# Minibinder design review: a GIY-YIG nuclease family protein

The target is a GIY-YIG nuclease family protein from Cytophagales.

Target sequence: MNRKGDRKKKPGEIEIQMEDVEIILGDDVVHLDKIINIVYCARCEVGYNSTIENYTIYLNKLDDILFVGQCAKCKNQVARYVETGENHSKAEVARHIRTIKKEFKVIKAKKL

Starting binder: MKFKSYEDLLEYLEKERGIKPDSKKIIYLTKYAFYMFQEYLEDIEAKDEDIEEDEEILVAIILRLQ

Structure prediction before any mutation:
């Protein structure tokens, strides 16, 4: 039971960093502030007006970006999806990031 | 080390491999691959004498994205 808000990585998900998000978003990185500050928190019941904090970022099986973290006001677990997988250009970048990460993981395993 | 920055890598790719840096996607992915390569080199504690071989692997990874 993950009662404290811990979340297990789902199949096909990879953990990514903010730099990866910026690359996938491209020109839409200018909207990143809105993405982080327009988050739904069911506990606060304030329509899409919460900020997500202390988040981990994932790229899911569909090449969507997922932030999982805490509501800034009440600390309840919240998540924010960005449907980058539905955008051909962004999904292509996401797939390339998967490839780069996989390739370096493979060659590192061979060297070690 | 042949590539001291991702800009060096971009110049090499254009000059030697015909990959023009004419989109933000190409530039960002090249930069990303270069930084992942630097992290890789640190993780394996690479020696200067081995880096040239690994640089060919970096180039191969980038070419596969084309």

All structures and binding outcomes here are computed predictions, not experimental measurements.

## 1. F37L/I61L

The F37L/I61L variant, built from the starting binder, is predicted to bind far more weakly. In the starting model, binder F37 and I61 both lie against target F104, and I61 also meets target E103. The variant cannot be placed reliably. Leucine preserves hydrophobicity at both positions, so side-chain shape may matter here. The starting binder remains the working design.

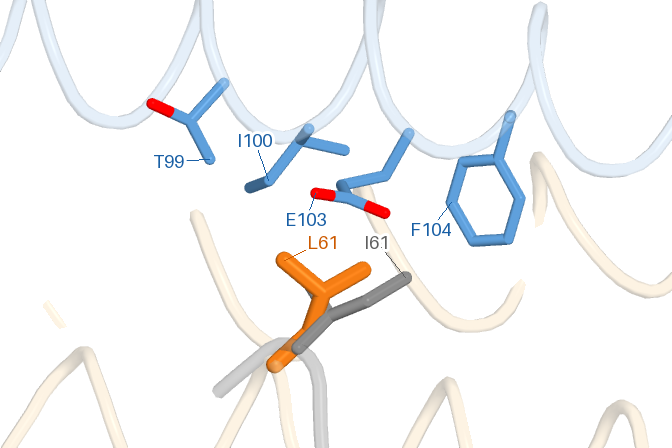
I61L near target T99, I100, E103 and F104, with the old side chain in gray, the new one in orange and target residues in blue. Throughout, dashed lines are the polar contacts of just the one model drawn; the description keeps to bonds found in a majority of the models.

## 2. Y40F/D43Y/I61F

The binder bearing Y40F/D43Y/I61F is expected to hold the target far less well than the working design. Binder Y40 normally covers target F104, I107, K108 and K111, while D43 forms a salt bridge with that K108. Tyrosine cannot supply the charge, and phenylalanine at 61 may crowd the interface. With no dependable pose, these explanations remain guesses.

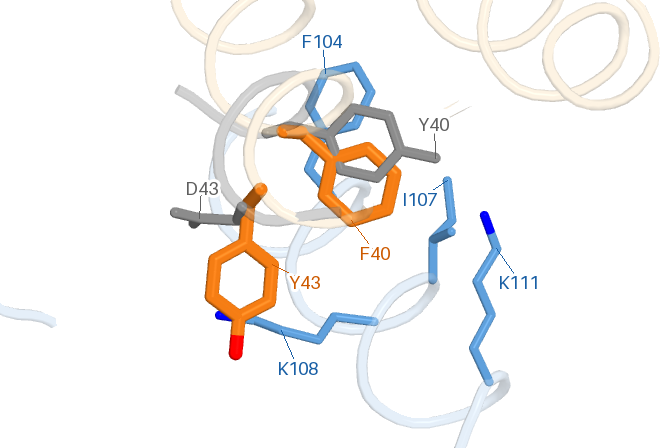
Y40F and D43Y beside target F104, I107, K108 and K111.

## 3. M36Q/D54Y/R64K

With M36Q/D54Y/R64K, predicted binding falls below that of the working design. Binder Q36 still meets target I100 and F104, but brings a polar amide to a hydrophobic patch. Binder Y54 trades a salt bridge to target K111 for packing against I107 and K111, while binder K64 keeps the bridge to target E103. Contacts also loosen at binder Y40, D43 and L65. The amide and the lost charge are both plausible costs.

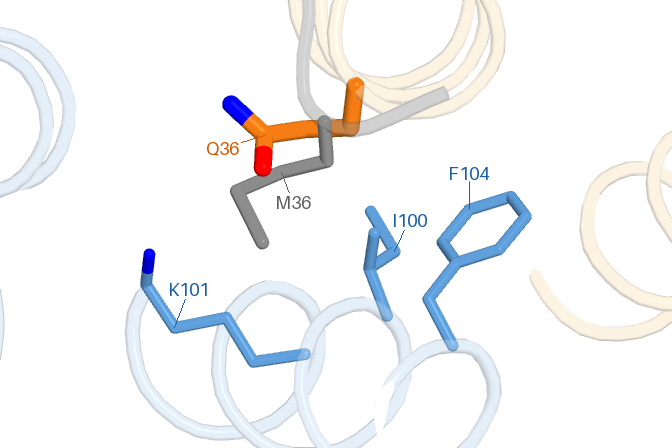
M36Q beside target I100, K101 and F104.

## 4. Y32H/F37L/D54S

Predicted binding drops steeply with Y32H/F37L/D54S. Binder Y32 spans target I23, I97 and I100 and hydrogen-bonds to D20 and K101, a reach that the shorter histidine may lack. The other mutations remove the ring beside target F104 and the charge paired with target K111. No credible pose emerges to separate their effects.

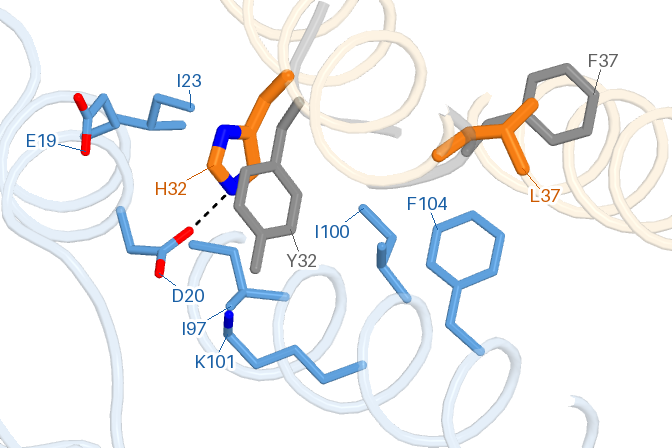
Y32H and F37L with target D20, I23, I97, I100, K101 and F104.

## 5. F37W/I61F

The F37W/I61F variant is a far weaker binder than the working design in the prediction. Both mutations enlarge side chains that meet target F104, and the model finds no trustworthy arrangement. Overcrowding is possible, although every change at binder I61 so far has gone badly, whether larger or not.

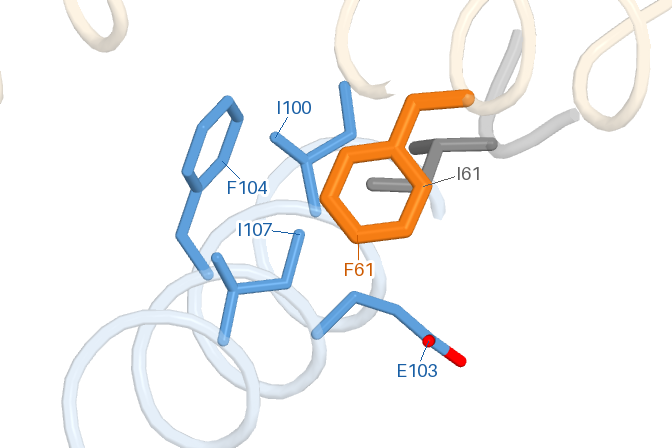
I61F near target I100, E103, F104 and I107.

## 6. I57Q/R64K

The binder bearing I57Q/R64K is predicted to grip the target better than the working design. Binder Q57 retains isoleucine's contact with target I107. Binder K64 keeps the salt bridge to target E103 and now also rests against it, while binder Y32 loses its packing against target D20. These modest changes do not clearly explain the gain, and R64K also appeared in the weaker trial 3. Both mutations are carried forward.

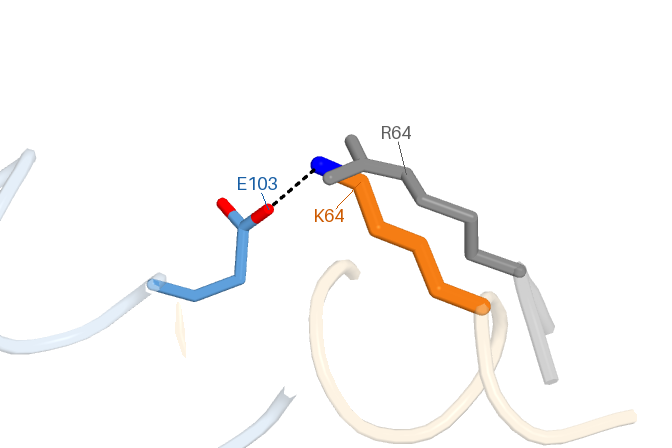
R64K beside target E103.

## 7. K24P/Y32R/L65I

With K24P/Y32R/L65I, the binder likely surpasses the working design in predicted affinity. Binder R32 gives up tyrosine's contacts with target I97, I100 and K101 and forms a salt bridge with D20, despite lying near the positive K101. Binder P24 only grazes target I23, replacing a lysine that by now has no stable partner.

Binder I65 stays against target H96 and I100 but loses the T99 contact and a backbone hydrogen bond to H96. Elsewhere, binder L29 gains contact with target I100. The new charge pair is an appealing explanation, though it is not tested alone. All three mutations join the working design.

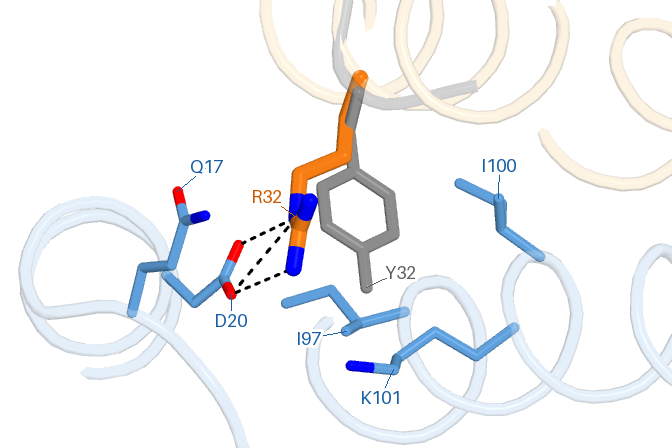
Y32R among target Q17, D20, I97, I100 and K101.

## 8. K25H/F37R

Computed binding goes down sharply with K25H/F37R. Binder H25 stays against target V93, but its hydrogen bond goes to H96 where lysine's went to S89. Binder R37 still touches target F104, yet neighboring binder residues A33, M36 and Y40 lose contact with target I100, K101 and F104, respectively. A charge in this hydrophobic cluster may unsettle the packing around it.

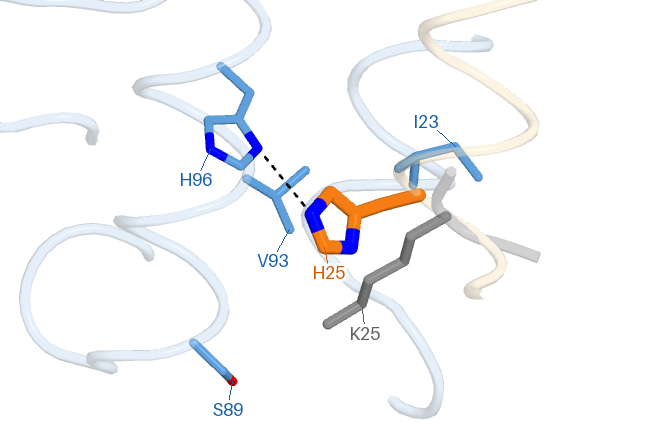
K25H near target I23, S89, V93 and H96.

## 9. L29T/F37W

The L29T/F37W variant is predicted to be neither stronger nor weaker than the working design, and is not kept. Binder T29 retains target H96 but lacks leucine's contacts with I97 and I100, while binder W37 stays against target F104. Binder Y28 loses its hydrogen bonds to target D20, and binder R32 and K64 gain packing. Tryptophan can therefore fit at 37 in this setting, which shifts suspicion in trial 5 toward I61F.

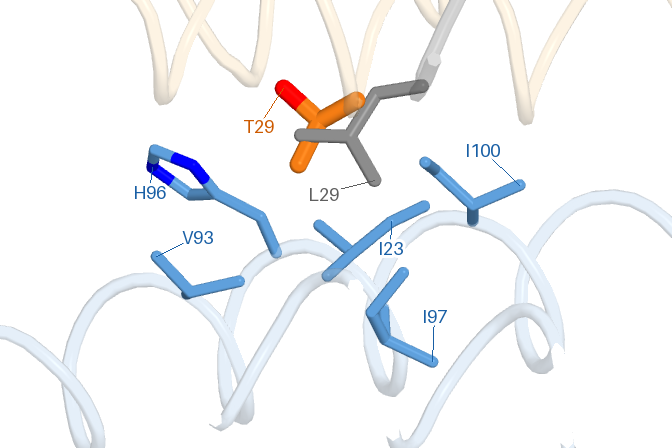
L29T near target I23, V93, H96, I97 and I100.

## 10. A33S/I65Q

The binder bearing A33S/I65Q is modelled as binding far worse than the working design. Binder A33 and I65 both contact target I100, with I65 also against target H96. The variant has no reliable placement, perhaps because polar groups here would shed water without finding good hydrogen-bond partners.

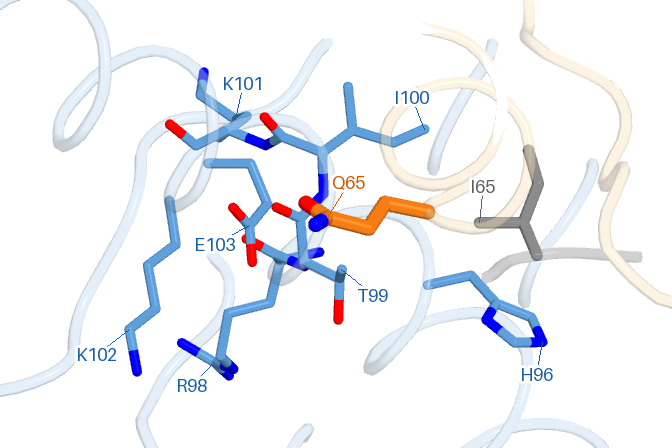
I65Q, with the variant laid onto the earlier design's pose, near target H96, T99, I100 and E103.

## 11. M36V/Y40F/I65L

With M36V/Y40F/I65L, predicted affinity lands far below that of the working design. The binder moves to another surface. Its residue 36 leaves target K101 and F104 and only brushes L62, its F40 settles against target V68 and A79, and its L65 skims target A79, R80 and Y81. Valine is shorter than methionine and less suited to a helix, so it may fail to anchor the original pose, but it is not tested alone.

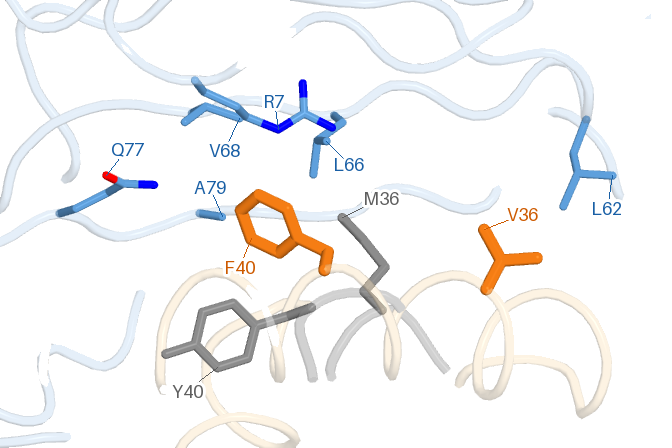
Y40F and M36V, with the old binder laid onto the new pose, near target L62, L66, V68 and A79.

## 12. K25R/L29A

Predicted binding declines with K25R/L29A. Binder R25 keeps target S89 and V93 and adds hydrogen bonds to the backbone of target I23 and I24, but approaches the positive K90. Binder A29 makes only glancing contact with target H96 and I100, and binder Y28 loses its hydrogen bonds to target D20. Repulsion or lost packing may outweigh the new bonds, although trial 9 accommodated a smaller residue at 29.

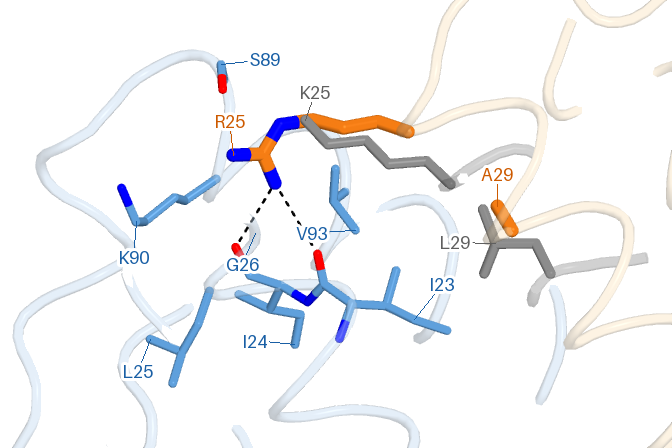
K25R and L29A near target I23, I24, S89, K90 and V93.

## 13. A33I/F37R/I65G

The A33I/F37R/I65G variant is expected to be a far weaker binder than the working design. It adds bulk where binder A33 meets target I100, puts a charge beside target F104, and removes the side chain covering target H96 and I100. Glycine also tends to destabilize helices. Any of these could explain why no convincing pose is found.

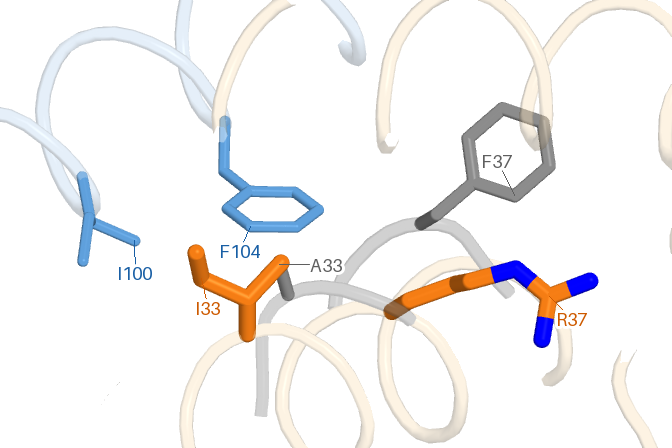
A33I and F37R beside target I100 and F104.

## 14. R32Y/D54W

The binder bearing R32Y/D54W is predicted to attach far less well than the working design. Binder Y32 recovers its contacts with target I97, I100 and K101 but gives up the salt bridge to D20. Binder W54 loses the bridge to target K111 and scarcely reaches F104, while binder Q57 leaves target I107 to hydrogen-bond with E103. Tyrosine at 32 supported earlier working designs, so the loss of binder D54 may contribute, consistent with trials 3 and 4.

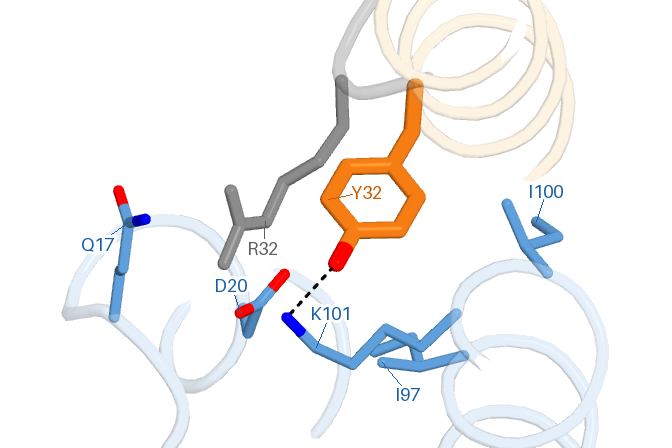
R32Y among target Q17, D20, I97, I100 and K101.

## 15. Y28A/Y40F/I65L

With Y28A/Y40F/I65L, the binder likely moves ahead of the working design in predicted binding. Binder A28 keeps target I23 but gives up tyrosine's contacts with E19 and D20, hydrogen bonds included. Binder R32 now lies against target E19 and I23, and binder L29 exchanges target I100 for I23, so the smaller residue may let its neighbors settle in.

Binder F40 keeps target F104, I107 and K108 and adds K111, while binder L65 holds the same partners as isoleucine. Trial 11 shared Y40F/I65L, so the contrast points to M36V as harmful, Y28A as helpful, or both. All three mutations are carried forward.

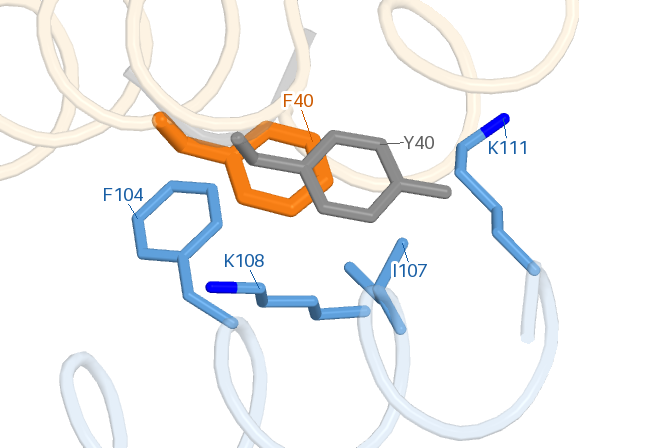
Y40F against target F104, I107, K108 and K111.

## 16. R32I/F37N/I44L

Computed binding falls heavily with R32I/F37N/I44L, and the pose shifts. Binder I32 meets target I23, I97 and I100 but cannot pair with D20. Binder N37 still touches target F104 and hydrogen-bonds to K108, while binder L44 loses isoleucine's hold on target K108 and K111. The new contacts apparently do not replace the lost salt bridge, ring and packing.

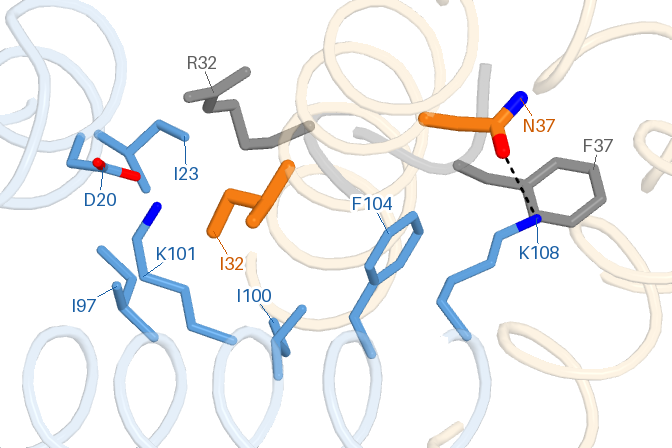
R32I and F37N with target D20, I23, I97, I100, K101, F104 and K108.

## The final design

The best design comes from trial 15 and carries K24P/Y28A/Y32R/Y40F/I57Q/R64K relative to the start. It is predicted to bind far better than the starting binder, with a confidently modelled interface.

Final binder: MKFKSYEDLLEYLEKERGIKPDSPKIIALTKRAFYMFQEFLEDIEAKDEDIEEDEEQLVAIILKLQ

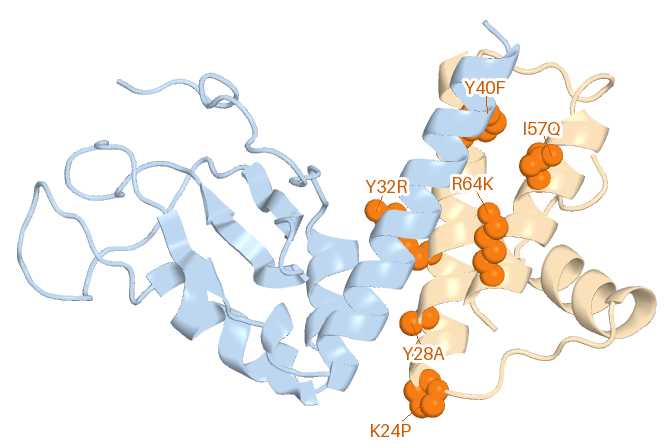
The final complex, with the target in pale blue, the binder in pale orange and side chains that differ from the start as orange spheres.

## What this target wants

The predictions favor hydrophobic coverage of the target helix bearing H96, I97, I100, F104 and I107, supplied by the binder's second and third helices. On the binder, that means alanine at 33, methionine at 36, aromatic rings at 37 and 40, isoleucine at 61, and leucine or isoleucine at 65. Binder L29 extends this surface toward target I23, where alanine suffices at binder position 28, and binder I44 rests against target K108 and K111.

Around that core, the favored design matches charges: binder R32 with target D20, binder D43 with target K108, binder D54 with target K111, and binder K64 with target E103. Binder K25 adds a hydrogen bond to target S89.

The predictions argue against polar residues at binder positions 33, 36, 37 and 65, against replacing binder I61 or K25, and against removing the charge of binder D54. Extra hydrogen bonds alone are a poor guide to predicted affinity. Every trial combines mutations, so these position-by-position preferences remain inferences.